# Shaping a minibinder against a VOC family protein

The target is a VOC family protein from Xanthomonadaceae.

Target sequence: MPTNACRLRQVAAPDCAQKQQGRIRPSSEATRLTQQPTPLFDRIDTFILRVADCEAAVAWYAAALGLQASFTDPDERLAVLPLAHGTSLTLWQRKAGEPAPGRDASGPFPIFATPDAAASREELQRRGVRVGDLVESAGVRFFDFRDLDGNRLEACQILED

Starting binder: MSWFARIRARISNASSSEELEELLRELKQELRVFKRILFHNGGSNPKTARRLRNAIKELREMIKEIEEKLAQ

Structure prediction before any mutation:
Amino acid sequence: MPTNACRLRQVAAPDCAQKQQGRIRPSSEATRLTQQPTPLFDRIDTFILRVADCEAAVAWYAAALGLQASFTDPDERLAVLPLAHGTSLTLWQRKAGEPAPGRDASGPFPIFATPDAAASREELQRRGVRVGDLVESAGVRFFDFRDLDGNRLEACQILED
Amino acid sequence: MSWFARIRARISNASSSEELEELLRELKQELRVFKRILFHNGGSNPKTARRLRNAIKELREMIKEIEEKLAQ
């Protein structure tokens, strides 16, 4: 299994394989826990990325990723960038004195799905984006890159077995 | 063309109920996002709040249009 989250999307059987259970007479608490496997939430509506300059970040995401803002605001300095199949990104300018995230902080980051990681990587390079090495491991192919502000992003392809 | 104008064109040009249902899901998701941003900012930026309320109104109008088309 690769170490990134794309690989975990392909660790396929976790939810499906739970159908294979023995019939046991559980206690009332065990019955409740077994009978509550459904996810409480079914999607992330938006992912907030802190940026140094909202207008510059909007331009960067348009040029690099082809994203169009559905809403921009010059006073709060934020923009909403919808993705085609759910989840939007929200670019939100940092306030004066707000620290940028540390480079080696292990905070959350978005991973974009791509049908062809090598082609996506080459296209980002052509668009002037610095990209990390293409890594292939355990059924996934992925690379990282940074936005204008140094926020970590990844693109991941799930390979057919 | 603005994002809203592109969405209106997609509503007008939709050729199936499946396309309309996908548009409806997209717009409802954006509506939730705009409402969340409005909540986080409250009244601290009144011009921002007004722009968000106007965008929310526009989203609601487009959602209603899609729902009416699907009900036919």
């Amino acid at each position: 299994m690769p170490t990134n989250a794309c690989r975990l999307r392909q660790v396929a059987a976790p939810d499906c394989a739970q159908k294979q259970q023995g019939r046991i007479r559980p206690s009332s608490e065990a019955t409740r826990l077994t009978q509550q496997p459904t996810p409480l939430f079914d999607r992330i509506d938006t992912f907030i990325l802190r940026v140094a300059d909202c207008e510059a970040a909007v331009a960067w995401y348009a040029a690099a990723l082809g994203l169009q803002a559905s809403f921009t605001d010059p006073d709060e300095r934020l923009a909403v960038l919808p993705l085609a199949h759910g989840t939007s990104l929200t670019l939100w300018q940092r306030k004066a004195g707000e620290p940028a995230p540390g480079r080696d902080a292990s905070g959350p980051f978005p991973i974009f799905a791509t049908p062809d990681a090598a082609a996506s990587r080459e296209e980002l390079q052509r668009r002037g984006v610095r990209v990390g090495d293409l890594v292939e491991s355990a059924g996934v192919r992925f690379f990282d890159f940074r936005d204008l502000d140094g926020n970590r992003l990844e693109a991941c392809q799930i390979l057919e077995d | 063309m603005s994002w809203f104008a592109r969405i209106r064109a997609r509503i007008s040009n939709a050729s199936s109920s499946e396309e309309l249902e996908e548009l409806l899901r997209e717009l409802k998701q954006e509506l939730r996002v705009f409402k969340r941003i409005l909540f986080h900012n409250g009244g601290s930026n009144p011009k921002t709040a007004r722009r968000l309320r106007n965008a929310i109104k526009e989203l609601r109008e487009m959602i209603k249009e899609i729902e009416e088309k699907l009900a036919q």

All structures and outcomes here are computed, and no affinity is measured.

## The first helix and its neighbours

Step 1 combines p.Phe4Tyr, p.Glu26Arg and p.Leu52Met. Binder Phe4 and Glu26 graze target Ser70 and Ala84 respectively, while Leu52 rests on target Phe71. The predicted binding verdict is much worsened. No reliable pose emerges, and no swap can be singled out.

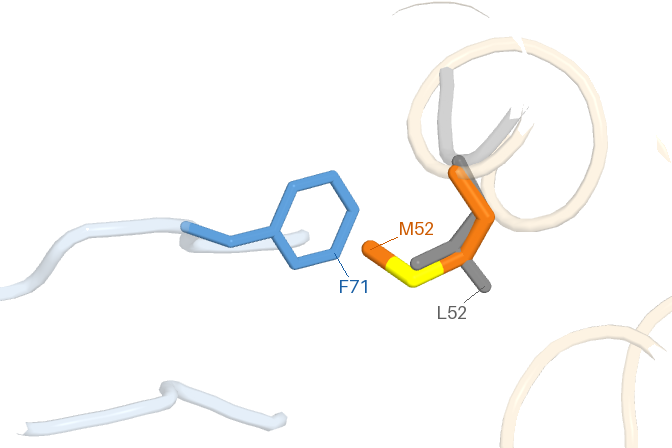
The p.Leu52Met swap near target Phe71, overlaid on the earlier pose, with the old side chain gray, the new one orange and target residues blue. Here and below, any dashes link polar atoms that lie close in one sampled model; some don't hold up in repeat predictions, and the text doesn't count them.

Step 2 brings p.Trp3His, p.Arg32Met and p.Phe34Thr. Binder Trp3 covers target Gln68, Ser70 and Pro82; Arg32 pairs with target Asp45, close to Arg43; Phe34 lies on target Ser70, Phe71 and Val80. If these go ahead, the incumbent is predicted to be by far the better binder. The variant docks uncertainly, plausibly for want of aromatic surface and the salt bridge.

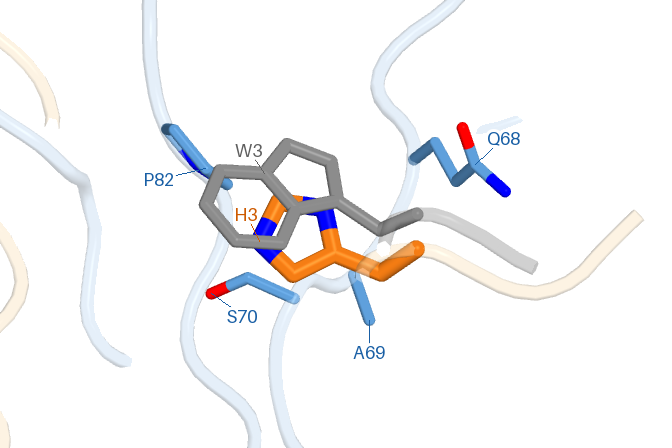
The p.Trp3His swap, overlaid on the earlier pose, beside target Gln68, Ser70 and Pro82.

Step 3 makes p.Met1Leu, p.Gln29Asn and p.Arg51Gln. Binder Met1 hydrogen-bonds through its backbone to target Gln68, and Gln29 bonds to the backbone of target Asp45. Arg51, in the third helix, lies on target Phe71 and Pro74 and forms salt bridges with Asp73 and Asp75. So modified, the binder's predicted affinity falls. Its placement is unclear; the lost charge is one possible cause.

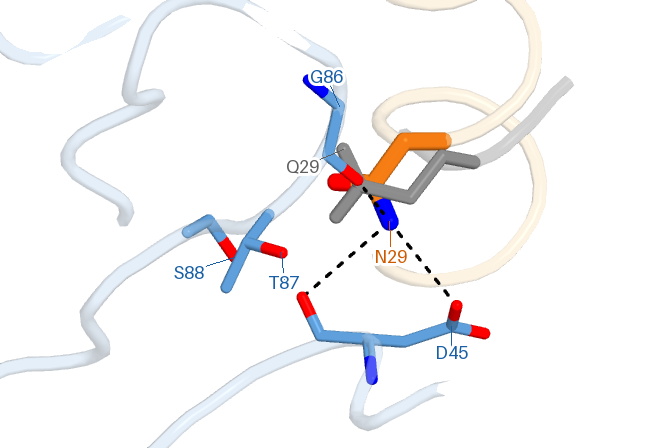
The p.Gln29Asn swap near target Asp45, Gly86 and Thr87.

Step 4 introduces p.Ser2Glu, p.Phe4Pro and p.Glu30Trp. Binder Ser2 and Phe4 skim target Gln68 and Ser70, while Glu30 hydrogen-bonds to target Ser70 and leans on Pro82. Afterwards, the binder shows a large predicted loss in affinity, with no dependable pose. Proline may disturb the first helix, and tryptophan may crowd the interface.

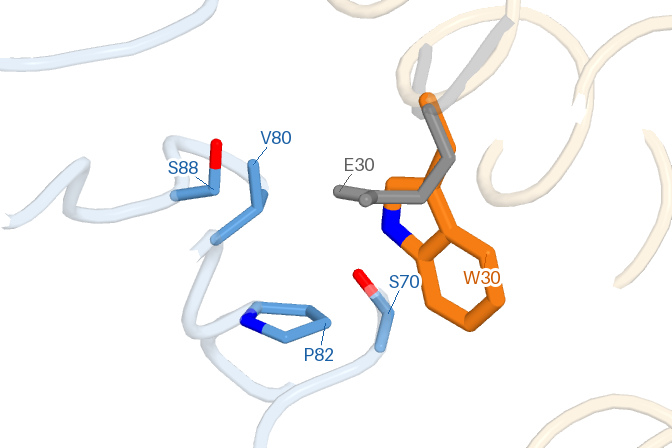
The p.Glu30Trp swap, overlaid on the earlier pose, near target Ser70, Val80 and Pro82.

## The target surface from Gln68 to Leu78

Step 5 joins p.Ile37Met, p.Arg51Asp and p.Leu52Met. Binder Ile37 touches target Leu78, Arg51 engages the target's aspartates, and Leu52 meets target Phe71. The computed verdict is sharply worsened binding. The pose is unresolved, perhaps because acid now faces acid.

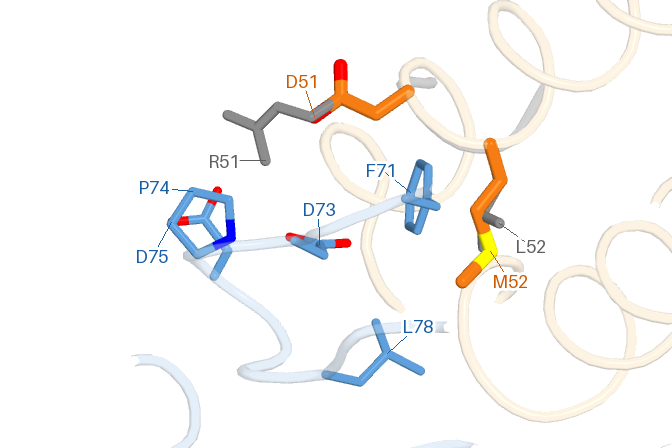
The p.Arg51Asp and p.Leu52Met swaps near target Phe71, Asp73 and Asp75.

Step 6 tries p.Phe4Ser, p.Arg51Lys and p.Leu52Phe, changing the binder's light touch on target Ser70 and its contacts around target Phe71. With these, the incumbent is expected to be much the better binder. No firm pose appears despite the retained charge, though the accompanying swaps prevent a judgement on lysine.

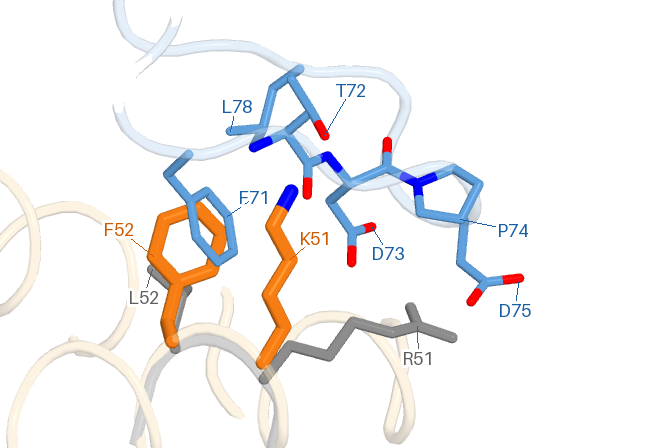
The p.Arg51Lys and p.Leu52Phe swaps, overlaid on the earlier pose, near target Phe71, Asp73 and Asp75.

Step 7 is p.Ala55Phe alone, at a third-helix alanine lying against target Phe71. Through this swap, modelled affinity falls. The binder is no longer convincingly placed, which suggests too little room for another ring.

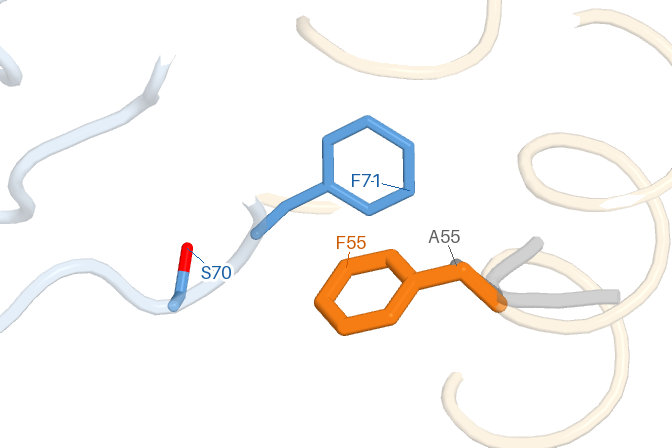
The p.Ala55Phe swap beside target Ser70 and Phe71.

Step 8 applies p.Arg6Glu, p.Asn45Trp and p.Arg51His. Binder Arg6 hydrogen-bonds to target Gln68, loop residue Asn45 bonds to target Glu76, and Arg51 holds its salt bridges. The binder then shows a steep loss in predicted affinity. Docking is uncertain, possibly because several polar links change together.

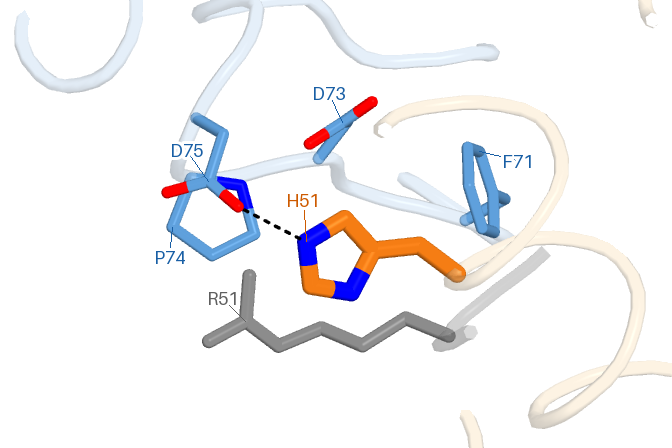
The p.Arg51His swap near target Phe71, Asp73 and Asp75.

Step 9 comprises p.Glu30Arg, p.Ile37Arg and p.Leu52Gln, at residues contacting target Ser70 and Pro82, Leu78, and Phe71 respectively. The predicted verdict is greatly worsened binding. No trustworthy pose results; polar groups may sit poorly against the target's leucine and phenylalanine.

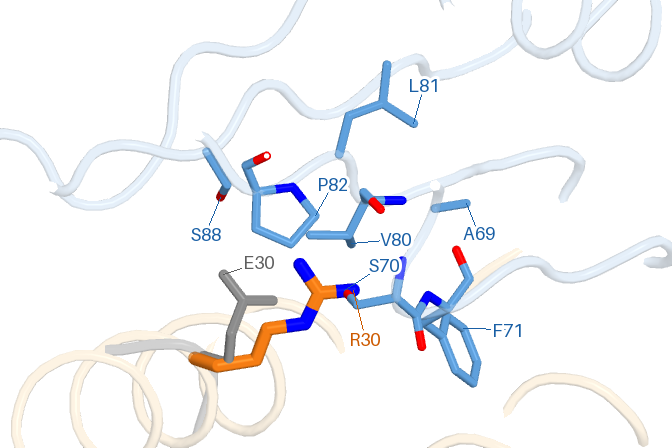
The p.Glu30Arg swap, overlaid on the earlier pose, near target Ser70, Val80 and Pro82.

Step 10 isolates p.Arg51Asp, replacing the partner of target Asp73 and Asp75. If it goes ahead, the incumbent is predicted to bind far better. This swap alone leaves the pose in doubt, probably by turning attraction into repulsion and removing the long chain over target Phe71.

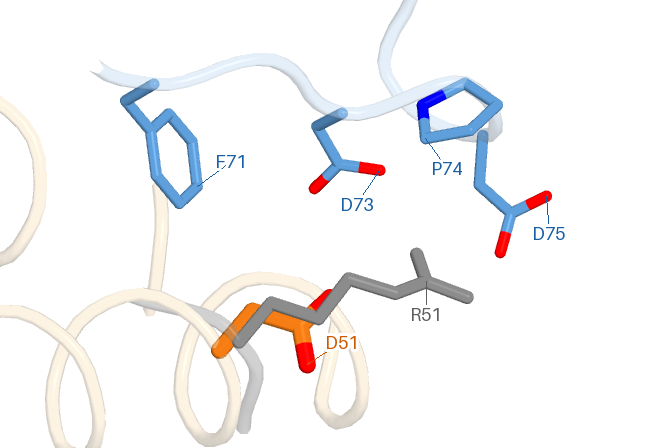
The p.Arg51Asp swap facing target Phe71, Asp73, Pro74 and Asp75.

## Contacts on either side of target Val80

Step 11 is p.Glu26Met, at a second-helix residue that only brushes target Ala84. With this modification, predicted affinity rises greatly, and the variant becomes the incumbent. Binder Met26 lightly touches target Leu83 and Ala84. An uncharged chain may suit these nonpolar neighbours, but such faint contacts hardly explain the size of the gain.

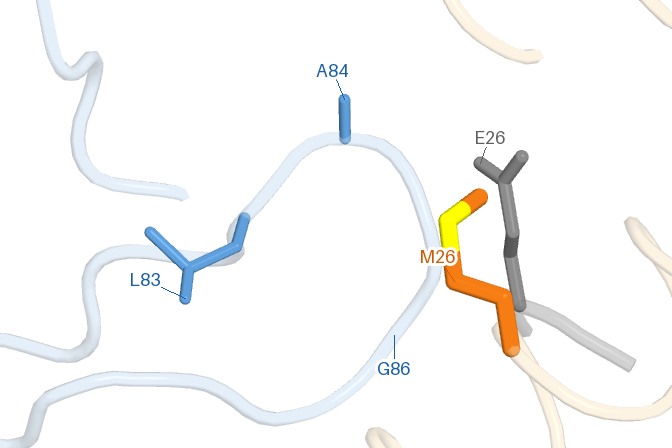
The p.Glu26Met swap near target Leu83, Ala84 and Gly86.

Step 12 makes p.Arg51Glu, again at the arginine spanning target Phe71, Asp73, Pro74 and Asp75. After it, the binder shows a large computed loss in affinity. No settled pose is found; the longer acid presumably meets the same repulsion as aspartate.

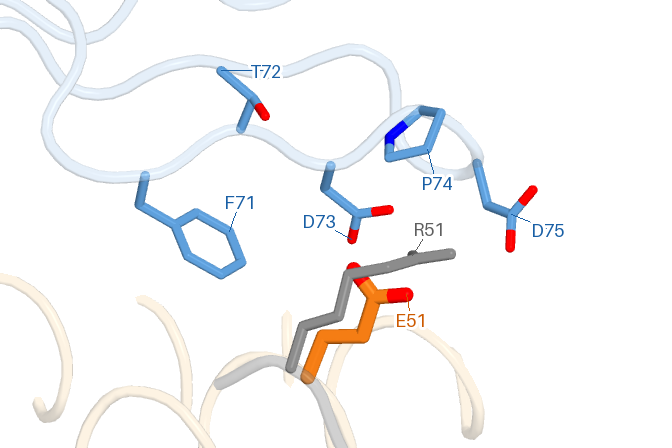
The p.Arg51Glu swap facing target Phe71, Asp73 and Asp75.

Step 13 groups p.Trp3His, p.Asn45Arg and p.Arg51Met. The outgoing residues meet target Gln68, Ser70 and Pro82, target Glu76, and the target's Phe71 to Asp75 stretch, respectively. The modelled binding verdict is much worsened, and the placement is doubtful. Methionine cannot form salt bridges, but the smaller ring at position 3 or the loop swap could also matter.

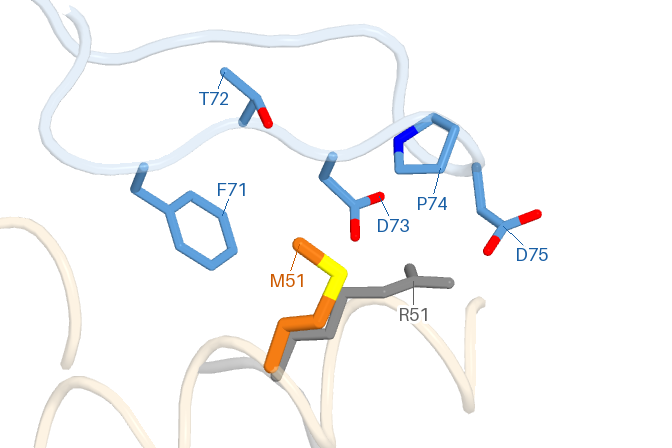
The p.Arg51Met swap, overlaid on the earlier pose, near target Phe71, Asp73 and Asp75.

Step 14 brings together p.Glu22Leu, p.Gln29Asn and p.Leu52Val. In the incumbent, Glu22 hydrogen-bonds to target His85, Gln29 lies on target Asp45 and Gly86 and bonds to the Thr87 backbone, and Leu52 contacts target Phe71. With these swaps, the incumbent is predicted to be outperformed, and all three are carried forward.

Binder Leu22 now rests on target His85, Asn29 bonds to the backbones of both target Asp45 and Thr87, and Val52 keeps the Phe71 contact. Elsewhere, binder Trp3, Met26 and Arg32 gain packing against target Ala69, Pro82 and Arg43 respectively, while Val33 and Ile37 lose target Thr46 and Leu78. The shorter amide may fit between the target's loops more snugly, but no swap is isolated, and Asn29 also features in the weaker prediction of step 3.

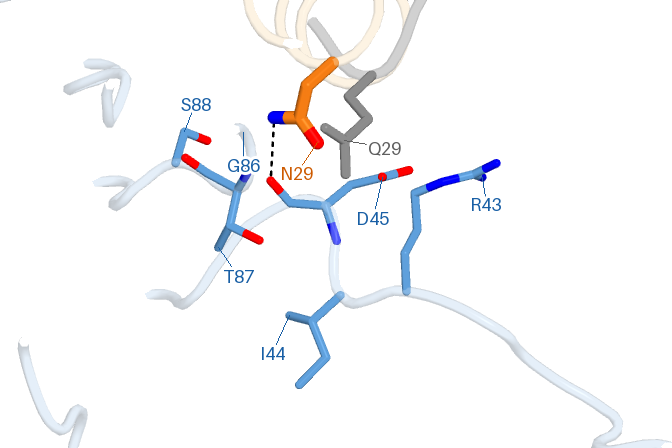
The p.Gln29Asn swap among target Asp45, Gly86 and Thr87.

## The second helix and the following loop

Step 15 is p.Arg36Ile, at a residue with no persistent target contact. Predicted affinity holds steady, and the incumbent stays. Binder Ile36 skims target Asp45 and Val33 regains target Thr46, apparently too little to matter.

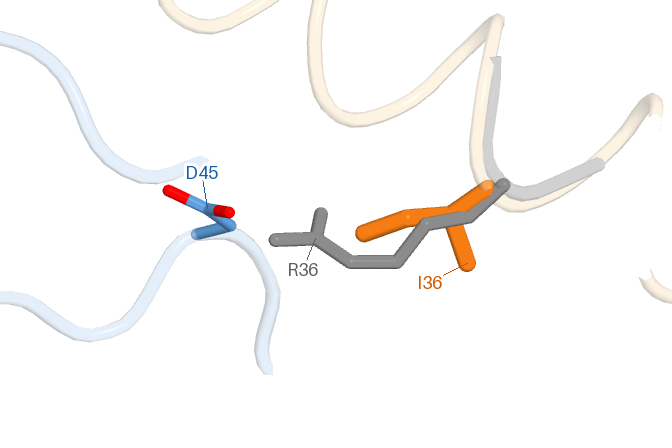
The p.Arg36Ile swap near target Asp45.

Step 16 makes p.Gly42Ala in the binder's loop, where glycine has no lasting partner on the target. The binder shows approximate parity in predicted affinity, and the swap is not kept. Alanine likewise makes no stable contact, which probably explains the indifference.

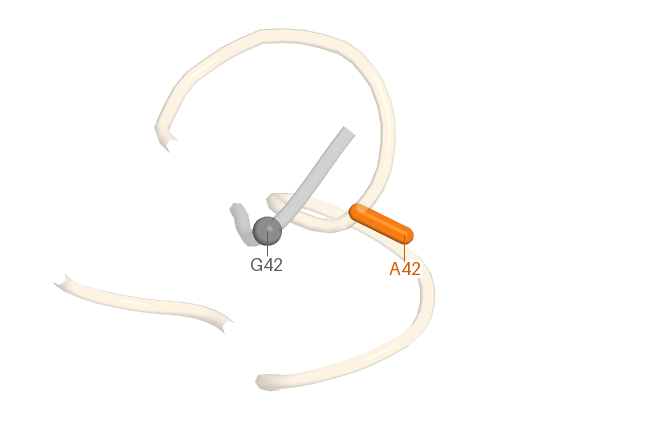
The p.Gly42Ala swap, with no target residue close enough to draw.

Step 17 combines p.Glu30Gln, p.Ile37Val and p.Val52Leu. Binder Glu30 bonds to target Ser70 and lies on Pro82, while Ile37 and Val52 both now meet target Phe71. The predicted verdict is severely worsened binding. Yet Gln30 and Leu52 keep their predecessors' contacts, Val37 moves to target Leu78, and binder Arg32 stops packing against target Arg43. These modest shifts do not account for so large a drop.

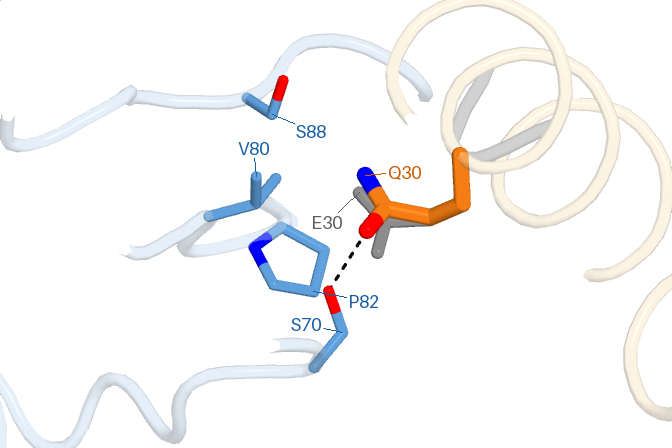
The p.Glu30Gln swap near target Ser70, Val80 and Pro82.

Step 18 is p.Ser44Asp, at a loop serine without a regular target contact. If it goes ahead, the incumbent is expected to be roughly matched, and it remains in place. The aspartate also finds no partner, so its charge seems to matter little here.

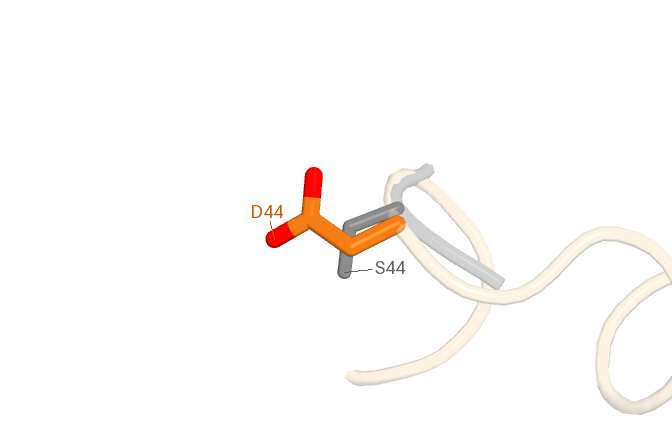
The p.Ser44Asp swap, with no target residue close enough to draw.

## The interface as a whole

The best design carries p.Glu22Leu, p.Glu26Met, p.Gln29Asn and p.Leu52Val. It has a confidently modelled interface and is predicted to bind far better than the starting design.

Final binder: MSWFARIRARISNASSSEELELLLRMLKNELRVFKRILFHNGGSNPKTARRVRNAIKELREMIKEIEEKLAQ

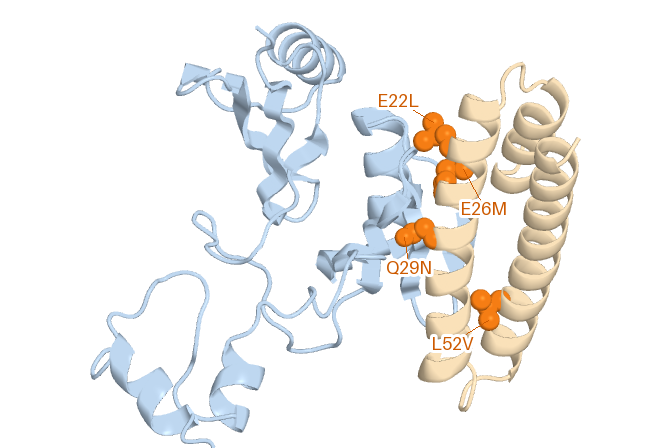
The final complex, with the target pale blue, the binder pale orange and the changed side chains as orange spheres.

The predictions favor a nonpolar cluster around target Phe71, formed by binder Phe34, Ile37 and Val52, with a small residue at 55. Beside it, they favor Arg51, which both packs against the target and pairs with its Asp73 and Asp75. Binder Asn41, Asn45 and Thr48 supply hydrogen bonds to target Glu76 or Asp73.

Around target Ser70 and Pro82, the favored design keeps the broad ring of Trp3 and the hydrogen-bonding Glu30, while binder Arg32 pairs with target Asp45. These residues are only varied in combination, so their individual weights are uncertain. Along the target's Pro82 to Thr87 stretch, the clearest preference is methionine over glutamate at binder position 26, with leucine at 22 and a short amide at 29 supported as part of a group. The swaps tried at 36, 42 and 44 make little difference. What the predictions most clearly advise against is an acid at 51 or a bulky ring at 55.